# Editing a minibinder against an archaeal twin-arginine signal protein

The target is a twin-arginine translocation signal domain-containing protein from a Candidatus Aenigmatarchaeota archaeon: MKEYVNNPGREFSRRGFLKTAGTAAAAMLYAAPPAQAQEPNWILGVWEGAHAPRGASLGYEDSARFEFFRNGDITSWKATRKMSSSGSGTDYLEISGRILKISKSSVELTGKYELGSTILAAVGKEVRYSLKQEMQDDDSLALSGTAIGANNVSFSVKLHKKPPLRKE

The starting design is an 82-residue minibinder: GKRTVNIERKGDEIIEVEIDLEDNEEDPDEYIVRATLRSGGKTRRVEFNLPKEKIKFKNEDQLYDRIAFLIVESTDVDEEEQ

Predicted complex (target, then binder):
């Protein structure tokens, strides 16, 4: 069983809202269902930030935009990498994948390079991410850690979760 | 011009990338890129034209860094038999 949203049952926040264990236990045996009794997966949504090779000279940073979304019973993701600075979409690489493992504070991703860039001949190669989740001082979420991409190139990754698009 | 850039891989392995970059006088929209990759006693050479519109940089140091990264991510130095 995977540790992500493949709900409901993961960490069973039962402990969190089950002050009355006896009654809750009976309800769970019986009803099962109700849908979205499960907590939302904290990773769902859009994340953006730096995605740079480790050890690169400085003064530049490449960026990435990740989107995590439900795909049936599992959470999938896709990402776009761009060269830094404004303007260019000149080296445009798409990656997509799934979550291997997720907890309250960490996530491991597996993915593959998609056809999309004529400069990077890495289509079909695997990429893996090992990231830790941290709540920032302003209650926003960040993910930071490393990735190993095509030809074992190593990356530093630091993403911040974007607010939902809904604005009133 | 000619420069060497080091790229870090899994396990703290370093690939040394020696890049010889020239403007392509026959097509001013391209660089001619010649590079030699070295890691763990293995060597691989590549040569290709790089459209200038495909790469953005603030200065020459960044230009070479970006070219080195593109080369390493797209070239398997461990598979020399071509």
């Amino acid at each position: 069983m995977k540790e992500y949203v493949n709900n409901p049952g993961r960490e069973f926040s039962r402990r969190g809202f089950l002050k009355t264990a006896g009654t809750a236990a009976a309800a769970m045996l019986y009803a099962a269902p109700p849908a979205q009794a499960q907590e939302p997966n904290w990773i769902l949504g859009v994340w953006e930030g730096a995605h740079a090779p480790r050890g690169a000279s400085l003064g530049y940073e490449d960026s990435a935009r990740f989107e995590f979304f439900r795909n049936g019973d599992i959470t999938s993701w896709k990402a776009t990498r761009k060269m830094s600075s404004s303007g260019s979409g000149t080296d445009y690489l798409e990656i997509s994948g799934r979550i291997l493992k997720i907890s309250k504070s960490s996530v491991e991703l597996t993915g593959k390079y998609e056809l999309g860039s004529t400069i990077l001949a890495a289509v079909g190669k695997e990429v893996r991410y090992s990231l830790k989740q941290e709540m920032q001082d302003d209650d926003s979420l960040a993910l930071s850690g490393t990735a190993i991409g095509a030809n074992n190139v190593s990356f530093s990754v630091k993403l911040h979760k974007k607010p939902p698009l809904r604005k009133e | 011009g000619k420069r060497t850039v080091n790229i870090e891989r899994k396990g703290d392995e370093i690939i040394e990338v020696e890049i010889d970059l020239e403007d392509n006088e026959e097509d001013p929209d391209e660089y001619i890129v010649r590079a030699t990759l070295r890691s763990g006693g293995k060597t691989r050479r590549v040569e290709f034209n790089l459209p200038k519109e495909k790469i953005k940089f603030k200065n020459e140091d960044q230009l070479y860094d970006r070219i080195a990264f593109l080369i390493v991510e797209s070239t398997d130095v461990d598979e020399e038999e071509q």

The binder's first helix lies across a site that includes the target's Y60, R81, M83, I119, L120 and F155. Its first strand pairs with the target's backbone at N152 and S154, and its loops reach target M83, I119 and N151.

All structures here are computed, and every outcome is judged from those models, with nothing measured. Each variant makes one edit to the binder and is compared with the current lead, initially the starting design.

## E to K at position 73

What does reversing this helix residue's charge do? Predicted binding is greatly reduced. Binder E73 forms a salt bridge with target R81 and a hydrogen bond with target Y113. Lysine would bring positive charge toward the arginine, a likely penalty, but the complex is modelled too uncertainly to assign new contacts.

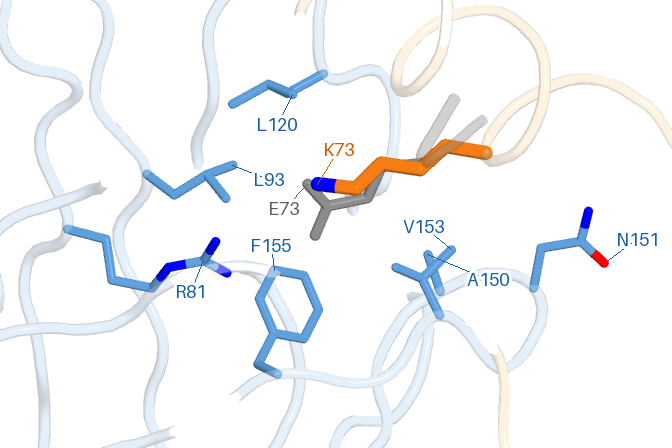
E to K at position 73 near target R81, L120 and F155, with the old side chain gray, the new one orange and target residues blue. Here and below, any dashes link polar atoms that lie close in one sampled model; the text follows the consensus of the predictions, so the two can differ.

## E to L at position 73

How does a nonpolar residue fare here? The variant is a poorer predicted binder. Leucine rests against target A150 and keeps the backbone hydrogen bond to target N151, but cannot bond with R81 or Y113. The binder also shifts, taking its L70 and S74 away from target L120. Nonpolar contact apparently cannot replace the carboxylate.

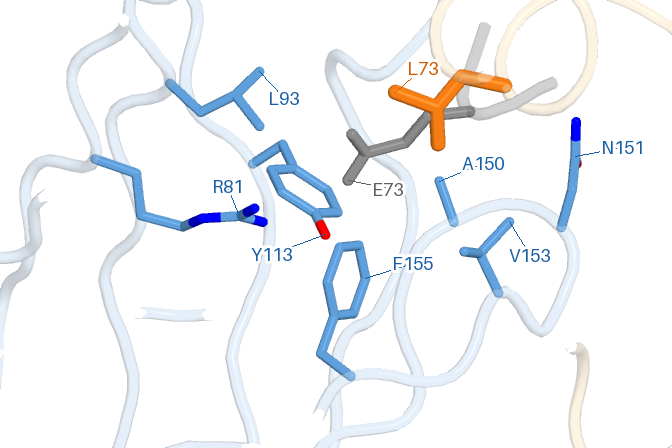
E to L at position 73, with target R81, Y113 and A150.

## D to N at position 76

What follows when this loop acid becomes an amide? Predicted binding is reduced. Both residues only graze target K125 and N151. Binder V77 gains a backbone hydrogen bond to N151, while binder E73 loses its own. A weaker attraction to K125 may contribute, though such faint contact establishes little.

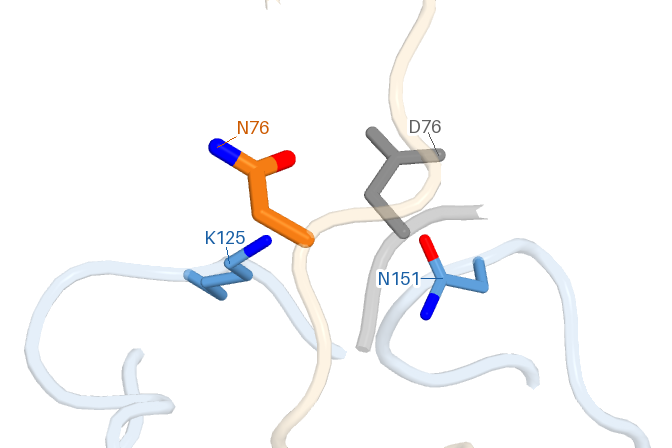
D to N at position 76, with target K125 and N151.

## D to G at position 65

What happens when this helix position has no side chain? The result is a poorer predicted binder. The aspartate's hydrogen bond to target S57 disappears, and glycine scarcely reaches target L58 and Y60. Glycine also tends to destabilize helices, which may add to the cost.

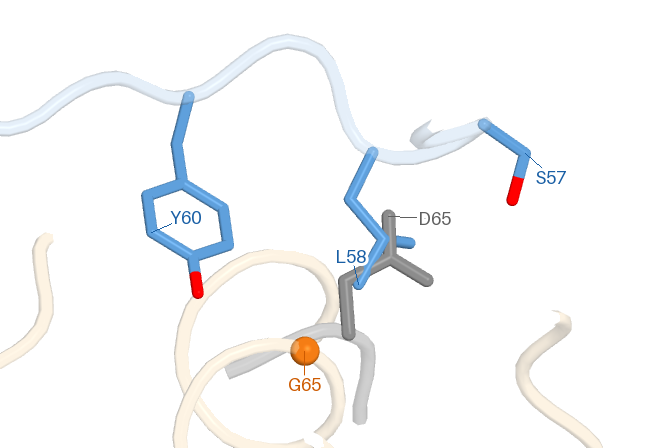
D to G at position 65, with target S57, L58 and Y60.

## S to V at position 74

How does valine do at the end of the helix? Predicted binding falls sharply. Binder S74 sits against target L120 and A121, where a branched side chain may be too bulky. The model cannot place this variant reliably, so crowding remains a guess.

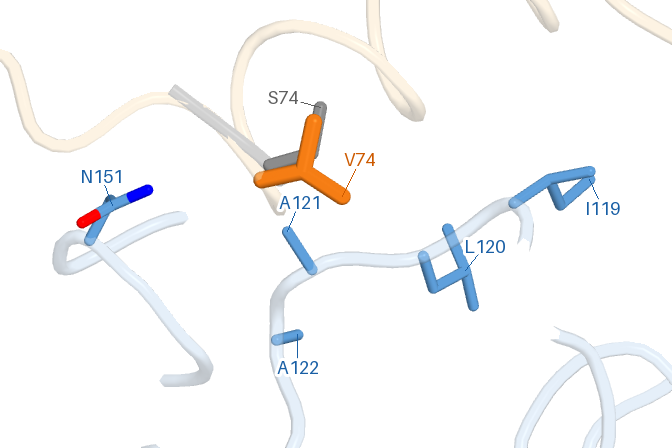
S to V at position 74, with target L120, A121 and N151.

## E to D at position 73

What comes of shortening this acid? The variant is a much poorer predicted binder, with no dependable binding arrangement. Aspartate keeps the charge but is one carbon shorter, and plausibly cannot reach target R81 and Y113 as glutamate does.

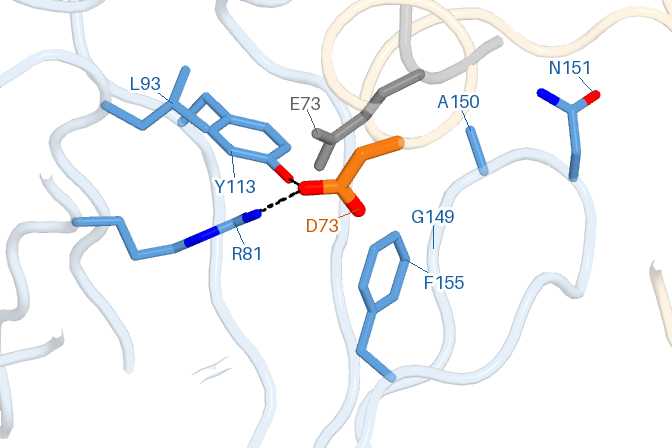
E to D at position 73, with target R81, Y113 and N151.

## I to V at position 55

What is the effect of trimming this loop residue? Predicted binding is essentially unchanged. Isoleucine touches target M83, whereas valine only brushes target S85. Nearby, binder K54 gains a salt bridge with target D91, binder K56 pairs its backbone with target S86, and binder F57 meets target S85. These contacts may offset the loss, but the edit is not kept.

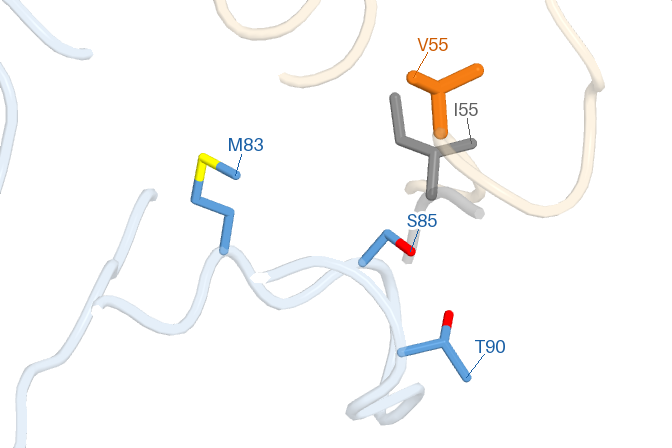
I to V at position 55, with target M83, S85 and T90.

## L to K at position 70

How does a charge fare at this helix position? Predicted binding is reduced. Binder L70 nestles against target I119 and L120. Lysine gives up that contact and forms a salt bridge with target D91, which seems an inadequate return for leaving the nonpolar patch.

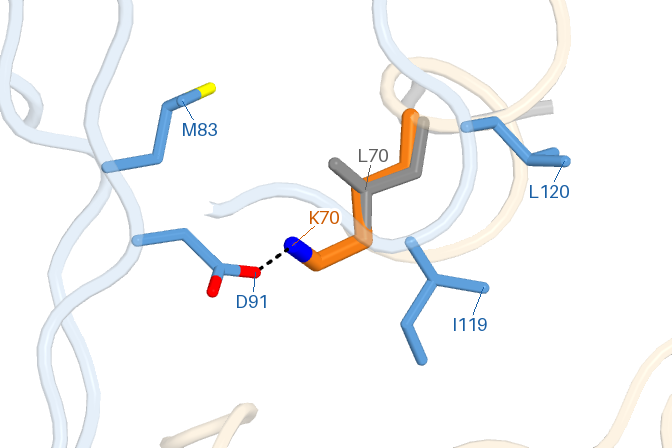
L to K at position 70, with target D91, I119 and L120.

## D to S at position 76

What does a small hydroxyl side chain do in this loop? It makes a poorer predicted binder. Serine remains at the fringe of target N151 and loses the aspartate's faint contact with target K125. Both replacements here remove a negative charge, so electrostatics or loop shape could matter, but the contacts give no clear explanation.

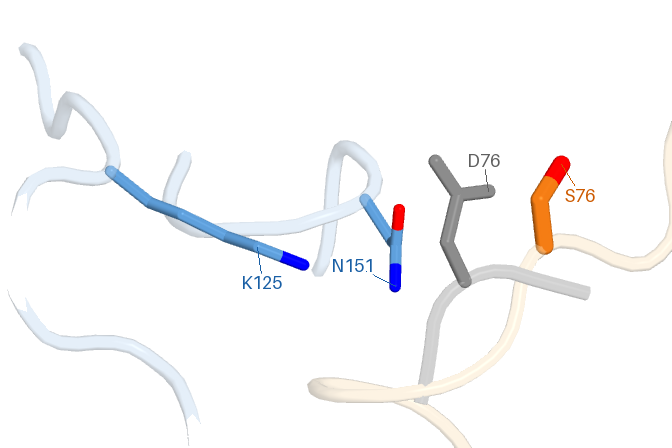
D to S at position 76, with target K125 and N151.

## E to K at position 8

What does a charge reversal do in the first strand? Predicted binding stays about the same. Lysine loses the glutamate's salt bridge and packing with target R54, yet retains the backbone hydrogen bond to target S154. The strand pairing seems not to need that salt bridge. The starting design remains the current lead.

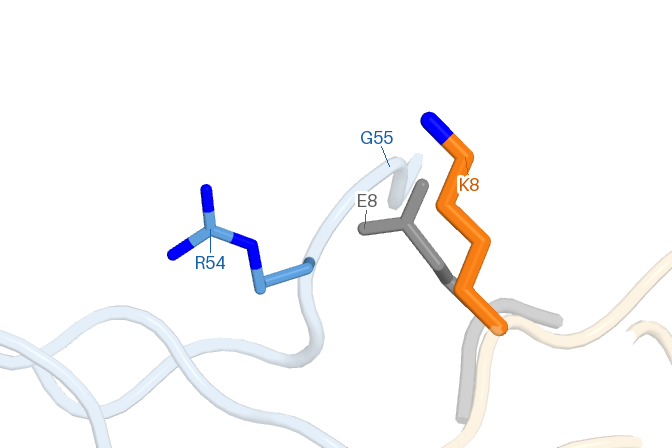
E to K at position 8, with target R54 and G55.

## D to A at position 65

How does a methyl group compare with the acid here? Predicted binding is improved. Alanine gives up the hydrogen bond to target S57 and settles against target L58 and Y60. Binder I7 also meets L58, binder E73 meets target V153, and binder K56 moves from target T90 to M83.

Glycine removed the same acid with the opposite result, so the benefit probably comes from alanine's nonpolar contact and its preference for helices. This variant becomes the current lead.

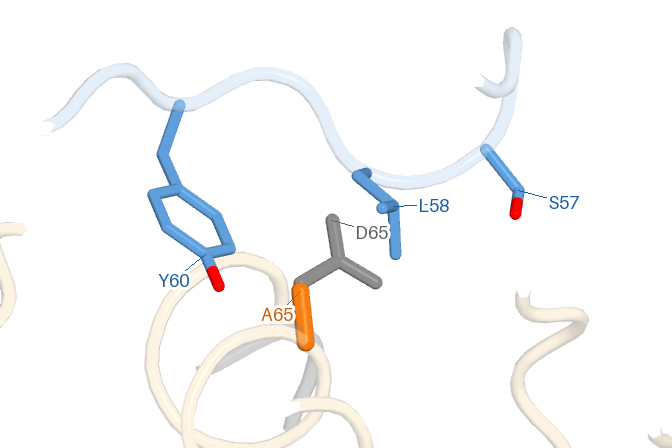
D to A at position 65, with target S57, L58 and Y60.

## E to R at position 73

With A65 in place, what does arginine do at this position? The variant is a far poorer predicted binder. Arginine still touches target L120, but loses the bonds to target R81, Y113 and N151 and puts positive charge close to R81. Binder L50, I55 and K56 also lose their contacts with target I119 or M83. Repulsion is a likely cause, consistent with the lysine result.

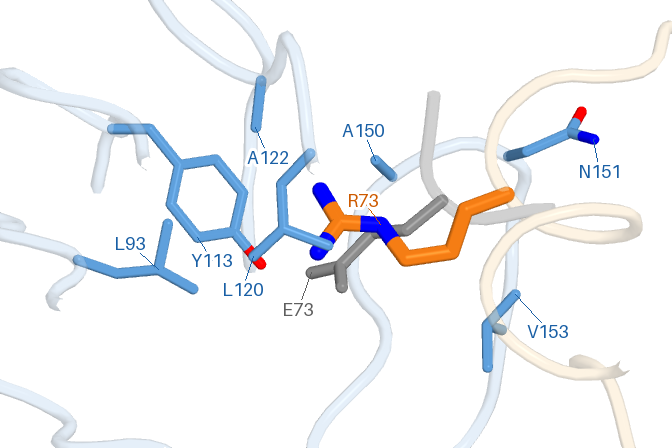
E to R at position 73, with target Y113, L120 and N151.

## F to V at position 69

What happens when this helix ring gives way to a smaller branched group? The variant is a better predicted binder. Phenylalanine contacts target P53, V153 and F155. Valine keeps P53 and F155 and exchanges V153 for Y60, while binder E73 gains contact with target A150 and F155. The smaller residue may let the helix seat more closely. The current lead now carries both A65 and V69.

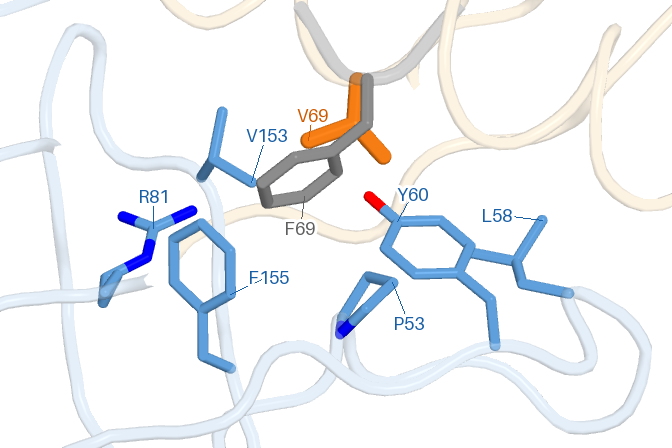
F to V at position 69, with target P53, Y60, V153 and F155.

## K to E at position 56

How does the opposite charge do in this loop? Predicted binding shows no real change. Lysine lies against target M83, and glutamate against neighboring S84. Neither forms a salt bridge with the target, which may explain the indifference to charge. The current lead keeps K56.

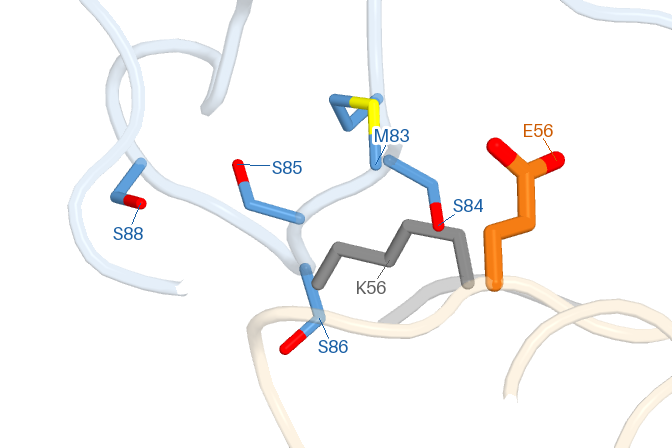
K to E at position 56, with target M83 and S84.

## A to G at position 65

What does removing this methyl group do? Predicted binding is greatly reduced. Alanine's fit against target L58 and Y60 dwindles to a glancing contact, and binder R66 loses its hydrogen bond to the backbone of target E61. As with the earlier glycine, lost packing and a more flexible helix could both contribute.

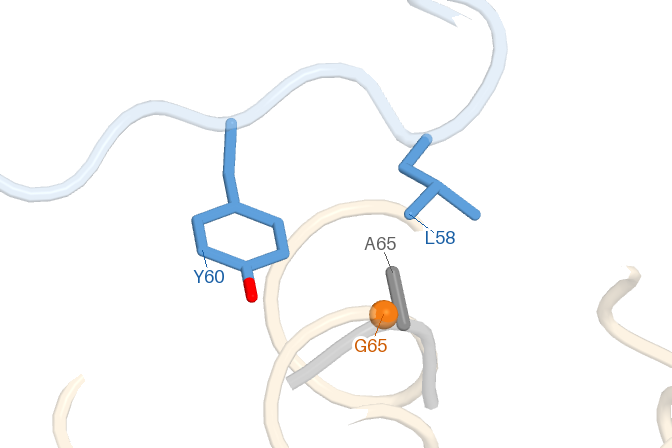
A to G at position 65, with target L58 and Y60.

## R to K at position 66

How does exchanging one positive helix residue for another turn out? Predicted binding is reduced. Arginine lies against target Y60 and M83, forms a salt bridge with target D62 and bonds to the backbone of target E61. Lysine keeps the Y60 contact and bonds to the M83 backbone, but loses the rest. Arginine's broad guanidinium group can probably engage several partners in a way lysine's single amine cannot.

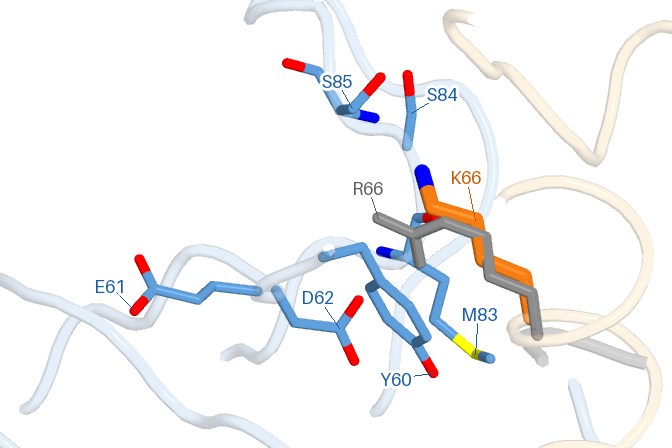
R to K at position 66, with target Y60, E61, D62 and M83.

## E to D at position 73, alongside A65 and V69

How does the shorter acid behave in the current lead? It gives a much poorer predicted binder. Aspartate retains only the backbone hydrogen bond to target N151. Gone are the bonds to target R81 and Y113 and the packing with target L120, A150, V153 and F155. Binder Q62 also loses its bond to the backbone of target G59. This supports the inference that reach matters along with charge.

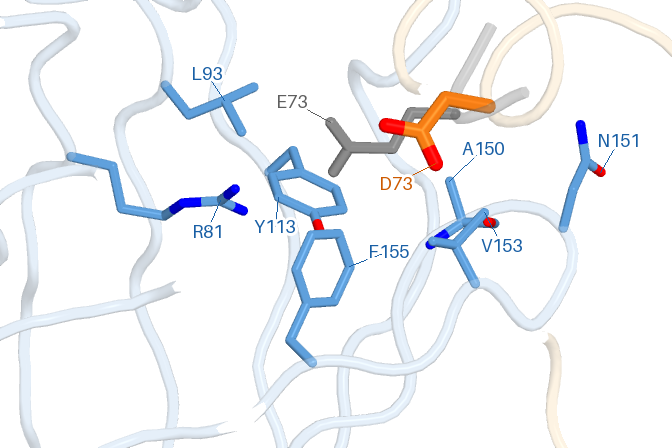
E to D at position 73, with target R81, Y113, V153 and F155.

## The final design

The best design overall carries D to A at position 65 and F to V at position 69. It is a far better predicted binder than the starting design, and its interface is modelled with confidence.

Its sequence is: GKRTVNIERKGDEIIEVEIDLEDNEEDPDEYIVRATLRSGGKTRRVEFNLPKEKIKFKNEDQLYARIAVLIVESTDVDEEEQ

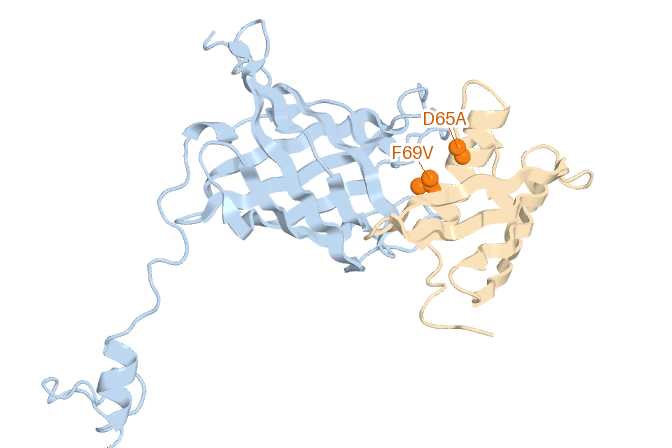
The whole final complex, with the target pale blue, the binder pale orange and the side chains that differ from the start as orange spheres.

## What this target wants from a binder

The predictions favor a helix that combines compact nonpolar residues with well-placed charges. Glutamate at binder position 73 reaches target R81 and Y113, and arginine at 66 reaches target D62 and the E61 backbone. Even replacements of the same charge reduce predicted binding at both positions.

For packing, the models prefer alanine at binder position 65 against target L58 and Y60, valine at 69 against target P53, Y60 and F155, and leucine at 70 against target I119 and L120. They also favor keeping the binder's small S74 and, for less clear reasons, its D76.

Binder positions 8, 55 and 56 each tolerate the one edit tried, and the first strand keeps its backbone pairing with target N152 and S154 in the final design. The choices the predictions disfavor most are a positive residue or a shortened acid at binder position 73, valine at 74 and glycine at 65.